# Design review: a minibinder against a Clostridium DUF4489 protein

The target was a DUF4489 domain-containing protein from Clostridium.

Target sequence: MNSWSRKDYYYDDDCEPCKKRRKDDYDDHKNYPTIIKCGCPSSTTVPVATTAGTTFTLASLSLDTSKLKNPCIKLEFASNLVVDVAFVGTLSIQVFKLCGNQTTPIPVGPSWALGSLAALSSTTFSFFVCDCDSCFKDCCTYTVVATVVGVATVGTLNINNATLGAIATSGSGC

Starting binder sequence: SGEKEREFLAGIEVKLRELREEKRPGIKEDYDLFRSAVEQIAEKYKDNPDIRNTSERILQKIKEIMAQ

All structures and effects on binding described here were predicted by a model, and none was measured in a laboratory.

## 1. Lys15Leu

In the starting design, which was the first reference, Lys15 on the binder's first helix lay against target Val154. Replacing it with leucine weakened predicted binding. The model could not place this variant reliably, so added hydrophobicity alone was apparently not enough here.

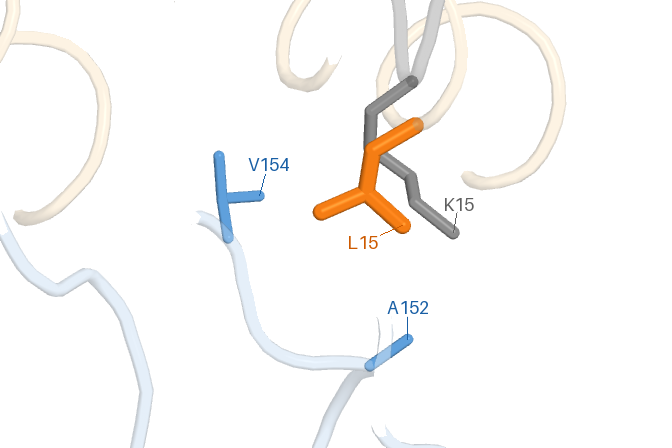
Lys15Leu near target Ala152 and Val154, with the old side chain in gray, the new one in orange and target residues in blue. In every panel, a dashed line is a polar contact in that particular model; the text counts only contacts that most of the models share.

## 2. Lys15Tyr

The same lysine beside target Val154 became tyrosine. This variant came out ahead in the prediction and became the reference. The binder shifted, and Tyr15 met target Val88, Val151 and Val154, probably because a broad ring can span loop valines that leucine cannot. Binder Glu18 gained contacts with target Val151 and Ala152, and binder Asp30 moved from target Val151 to Val88, while binder Ile12 and Gln40 lost their packing.

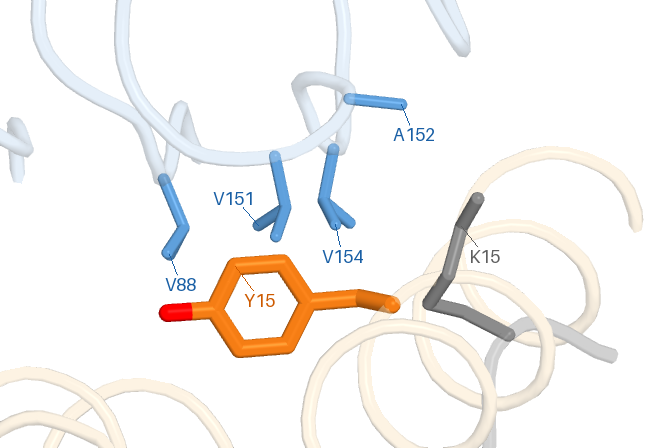
Lys15Tyr with target Val88, Val151, Ala152 and Val154.

## 3. Phe8Trp and Ile41Tyr

Binder Phe8, on the first helix, rested against target Val85, Ala86, Val154 and Gly155, while Ile41 on the second helix only grazed target Val85. With both enlarged, computed binding went down sharply. No dependable binding mode emerged. Tryptophan may have crowded the loops, but its effect could not be separated from the tyrosine's.

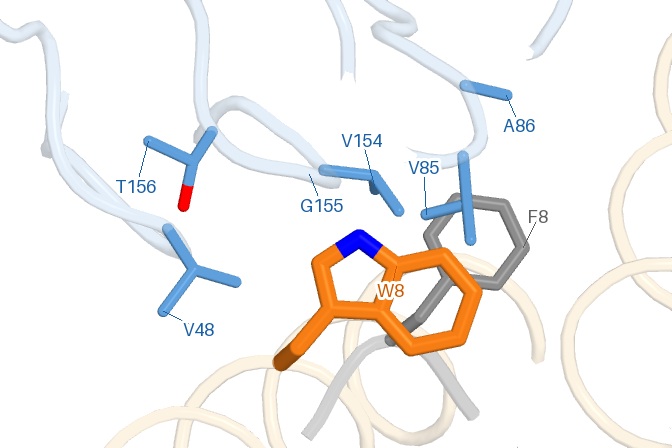
Phe8Trp among target residues including Val85, Ala86, Val154 and Gly155.

## 4. Glu7Val, Leu19Ile and Asp30Met

On the first helix, Glu7 brushed target Val48 and Leu19 contacted target Val151. On the second, Asp30 lay against target Val88 and hydrogen-bonded to target Ser116. The variant was expected to be a much weaker binder, and its placement was uncertain. One possible cause was that methionine could not reproduce the aspartate's hydrogen bond.

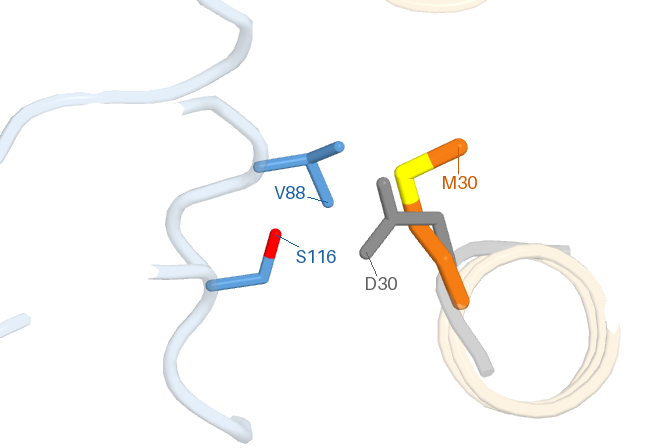
Asp30Met overlaid on the reference pose, with target Val88 and Ser116.

## 5. Phe8Asn

Asparagine replaced the binder ring that sat among target Val85, Ala86, Val154 and Gly155. This single mutation was predicted to be highly damaging. The model found no convincing complex, plausibly because a small polar amide could not cover that nonpolar patch.

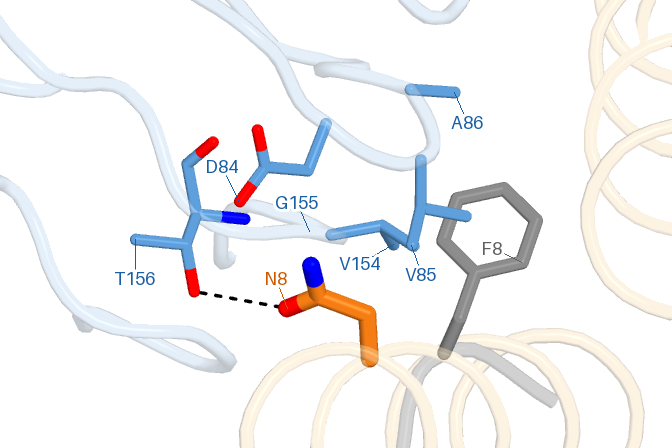
Phe8Asn with target Asp84 to Ala86 and Val154 to Thr156.

## 6. Glu18Trp, Asp30Leu and Leu33Phe

Glu18, on the first helix, touched target Val151 and hydrogen-bonded to the backbone of target Ala152. On the second, Asp30 engaged target Val88 and Ser116, and Leu33 lay along target Ser116, Leu117 and Ala118. The combination came out far behind in the prediction, without a settled pose. Lost hydrogen bonds or excess bulk could each have been responsible.

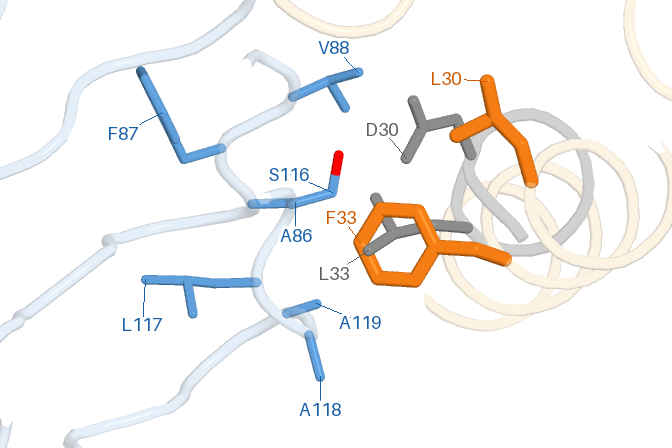
Leu33Phe and Asp30Leu with target Ala86 to Val88 and Ser116 to Ala119.

## 7. Phe8Asp, Glu18Asp and Ile41Thr

These mutations shrank the binder's ring between target Val85 and Val154, its glutamate at target Val151 and Ala152, and its isoleucine skimming target Val85. Predicted binding was weaker. In a shifted pose, binder Asp8 hydrogen-bonded to target Thr156 but sat near the like charge of target Asp84. Binder Asp18 had no lasting contact, and binder Tyr15 left target Val88 and Val151. Repulsion and lost packing probably outweighed the new bonds.

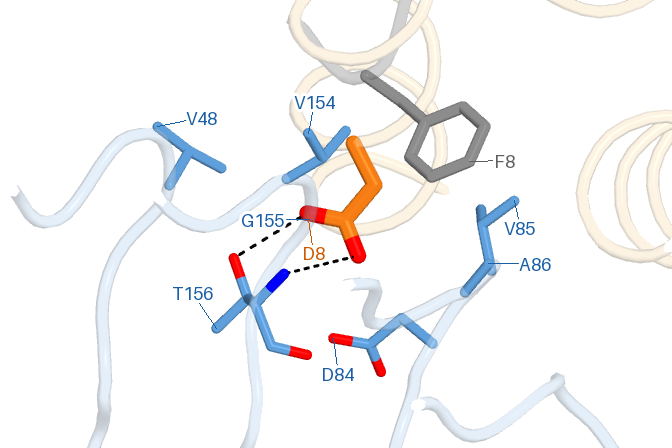
Phe8Asp with target residues including Asp84, Val85, Gly155 and Thr156.

## 8. Phe8Met, Glu18Lys and Arg24Glu

This variant altered binder Phe8 at the target's Val85 patch, binder Glu18 at target Val151 and Ala152, and the binder's loop residue Arg24 at target Gly150. Computed binding fell steeply. With no trustworthy structure, the loss of the ring could not be distinguished from the charge reversals.

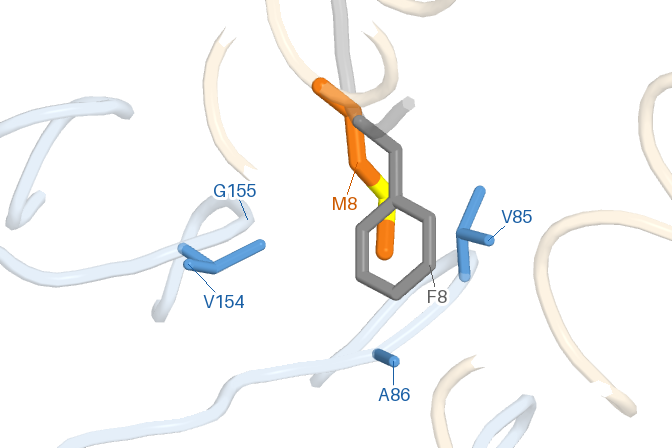
Phe8Met with target Val85, Ala86, Val154 and Gly155.

## 9. Lys4Glu, Glu18Lys and Leu33Ser

Lys4, early in the first helix, formed a salt bridge with target Asp84. Binder Glu18 bonded to target Ala152, and binder Leu33 covered target Ser116 to Ala118. Predicted binding became much weaker, and the pose was unresolved. Serine may have offered too little nonpolar surface, though either charge reversal could also have hurt.

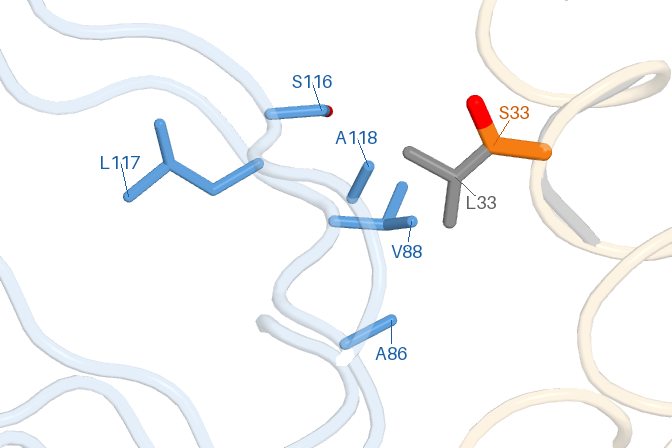
Leu33Ser overlaid on the reference pose, with target Ala86, Val88 and Ser116 to Ala118.

## 10. Glu18Met, Gln40Lys and Lys44Tyr

Binder Glu18 contacted target Val151 and Ala152, whereas Gln40 and Lys44 on the second helix had no stable partner on the target. The mutations were predicted to be advantageous, and all three entered the reference. Binder Met18 traded the backbone hydrogen bond for packing against target Ala152 and stayed on Val151. Binder Tyr15 gained target Ala152 but lost Val88, and binder Glu22 reached target Val151. Since binder Lys40 and Tyr44 remained unengaged, methionine's fit to this nonpolar loop was the likeliest explanation, although it was not tested alone.

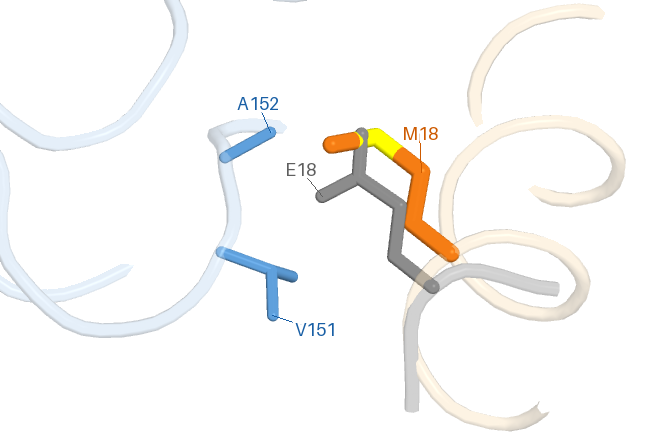
Glu18Met with target Val151 and Ala152.

## 11. Lys4His and Glu5Leu

Binder Lys4 leaned on target Asp84 and paired with its charge, while neighboring Glu5 made no persistent contact. The variant finished well behind the new reference in the prediction. Binder His4 lost target Asp84, binder Leu5 scarcely reached target Val85, and binder Tyr15 regained target Val88. Removing the lysine may have mattered, but these contacts did not fully explain so large a drop.

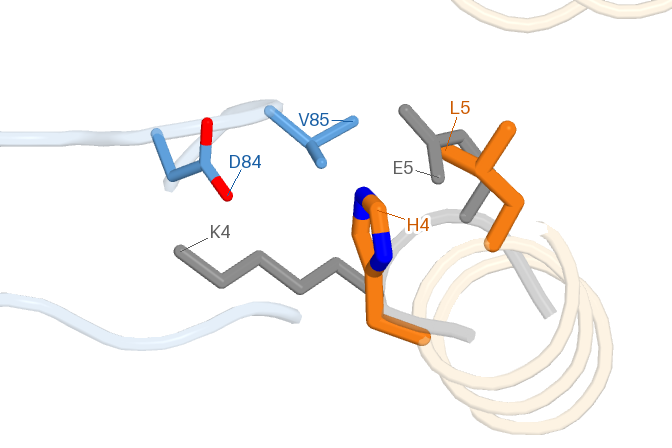
Lys4His and Glu5Leu with target Asp84 and Val85.

## 12. Leu19Gly, Arg24Ala and Asp30Leu

Binder Leu19 and Arg24 both touched target Val151, and binder Asp30 engaged target Val88 and Ser116. Computed binding dropped heavily, leaving no credible pose. Lost packing, a helix loosened by glycine and the missing hydrogen bond were all possible causes.

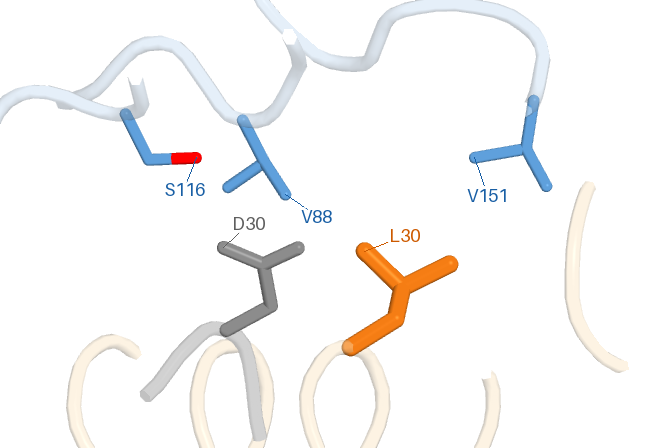
Asp30Leu with target Val88, Ser116 and Val151.

## 13. Ile12Arg, Asp30Met and Leu33Trp

Ile12, on the first helix, lightly touched target Val154. Binder Asp30 and Leu33 shared target Val88 and Ser116, with the leucine extending to target Leu117 and Ala118. A far weaker binder was expected from this set. The model could not position it with confidence, perhaps because the larger side chains did not fit against the loops.

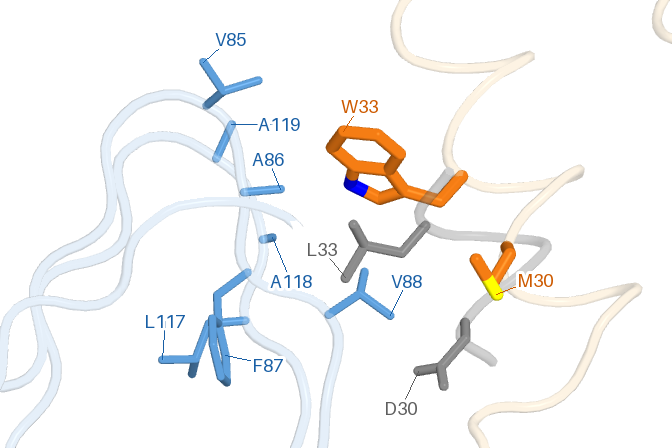
Leu33Trp and Asp30Met overlaid on the reference pose, with target Val85 to Val88 and Leu117 to Ala119.

## 14. Phe8Ala, Met18Ile and Leu33Glu

The binder's Phe8, Met18 and Leu33 occupied the target patches around Val85, Val151 and Ala118, respectively. Mutating them together was predicted to be severely damaging. No clear binding mode remained, probably because a truncated ring and an added charge both suited nonpolar surfaces poorly.

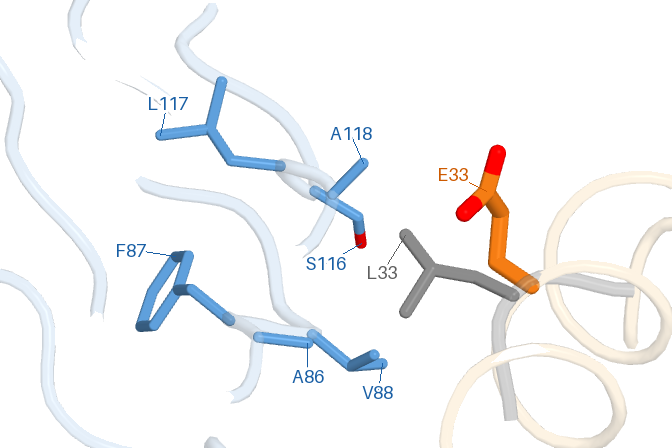
Leu33Glu overlaid on the reference pose, with target Ala86 to Val88 and Ser116 to Ala118.

## 15. Lys4Val, Phe8Tyr and Leu19Val

Along the first helix, Lys4 paired with target Asp84, Phe8 sat between target Val85 and Val154, and Leu19 met target Val151. Predicted binding was far weaker, with no reliable placement. The shorter valines may have lost contact, but this variant alone could not identify the cause.

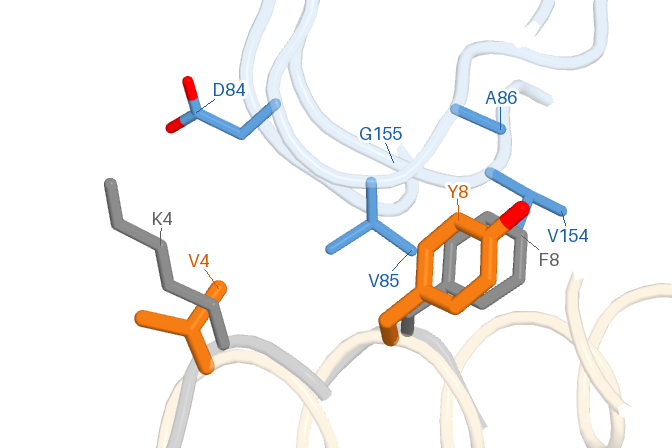
Phe8Tyr and Lys4Val overlaid on the reference pose, with target Asp84 to Ala86, Val154 and Gly155.

## 16. Glu22Asn and Leu33Lys

Glu22, late in the first helix, touched target Val151, and binder Leu33 covered target Val88 and Ser116 to Ala118. The pair sent computed binding sharply down and left the pose uncertain. Placing a charged lysine against mostly nonpolar residues was a plausible cause, though it was not isolated.

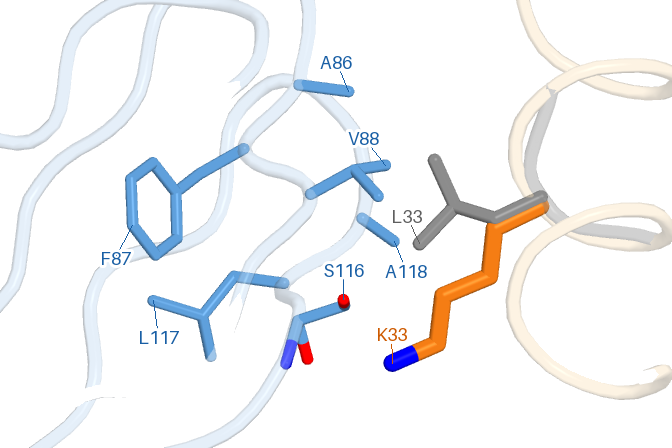
Leu33Lys overlaid on the reference pose, with target Ala86 to Val88 and Ser116 to Ala118.

## 17. Gly2Ser and Phe8Tyr

Gly2, at the start of the first helix, had no regular target contact, while binder Phe8 lay against target Val85, Ala86, Val154 and Gly155. This variant came out far ahead in the prediction and became the reference. Binder Tyr8 kept target Val85, Val154 and Gly155 and hydrogen-bonded to the backbone of target Ala86. Binder Leu33 exchanged target Ser116 for Ala86, and binder Lys4 lost its salt bridge.

Binder Ser2 stayed unengaged, so the gain probably came from a hydroxyl anchoring the ring to the loop backbone, although serine could have contributed. By inference, the loss in variant 15 arose from the valines or their combination with tyrosine.

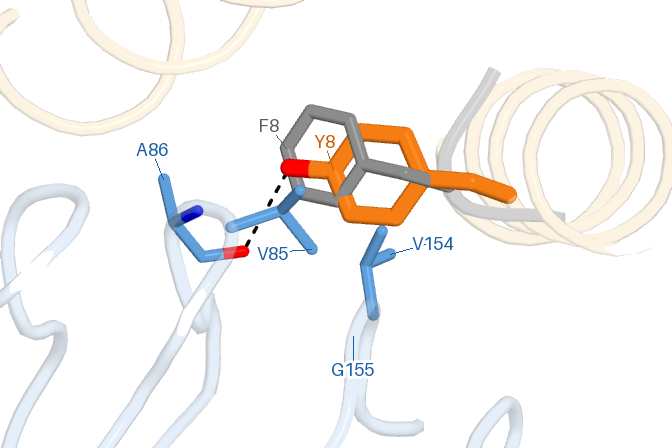
Phe8Tyr with target Val85, Ala86, Val154 and Gly155.

## 18. Asp30Val

Binder Asp30 still rested on target Val88 and hydrogen-bonded to target Ser116. Valine alone made predicted binding much weaker, and the reference was kept. No well-defined complex emerged. As with methionine and leucine here, the result suggested that nonpolar packing could not replace the hydrogen bond.

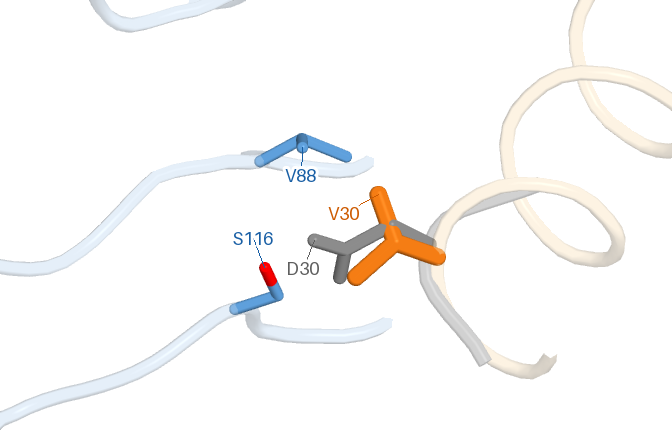
Asp30Val overlaid on the reference pose, with target Val88 and Ser116.

## The best design and what the predictions favor

Variant 17 was best overall, carrying Gly2Ser, Phe8Tyr, Lys15Tyr, Glu18Met, Gln40Lys and Lys44Tyr. Its interface was modelled with confidence, and its predicted binding was far stronger than the starting design's.

Final binder sequence: SSEKEREYLAGIEVYLRMLREEKRPGIKEDYDLFRSAVEKIAEYYKDNPDIRNTSERILQKIKEIMAQ

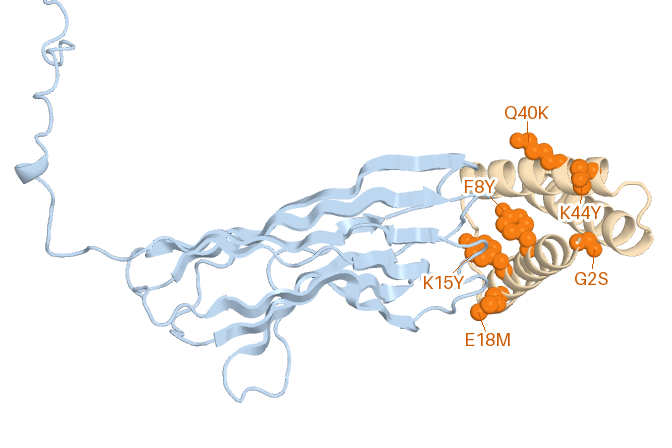
The final complex, with the target in pale blue, the binder in pale orange and side chains that differ from the start as orange spheres.

The predictions favored covering the target's valine-rich loops with aromatic and aliphatic side chains, secured by well-placed hydrogen bonds. Tyrosine suited binder position 8, where it reached the backbone of target Ala86, and position 15, where it spanned target Val88, Val151, Ala152 and Val154. Binder Met18 and Leu19 supplied nonpolar cover for target Val151. On the second helix, the favored arrangement kept Asp30 bonded to target Ser116, Leu33 against target Ala86, Val88 and Ala118, and the never-mutated Phe34 against target Val88 and Val154.

Single mutations argued against asparagine at binder position 8, leucine at 15 and valine at 30. Replacing binder Lys4, Leu19, Arg24 or Leu33 was also disfavored, but only in combinations, so those cautions were less certain. Even on this largely nonpolar site, the predictions favored keeping the polar anchor at position 30 over adding more hydrophobic surface there.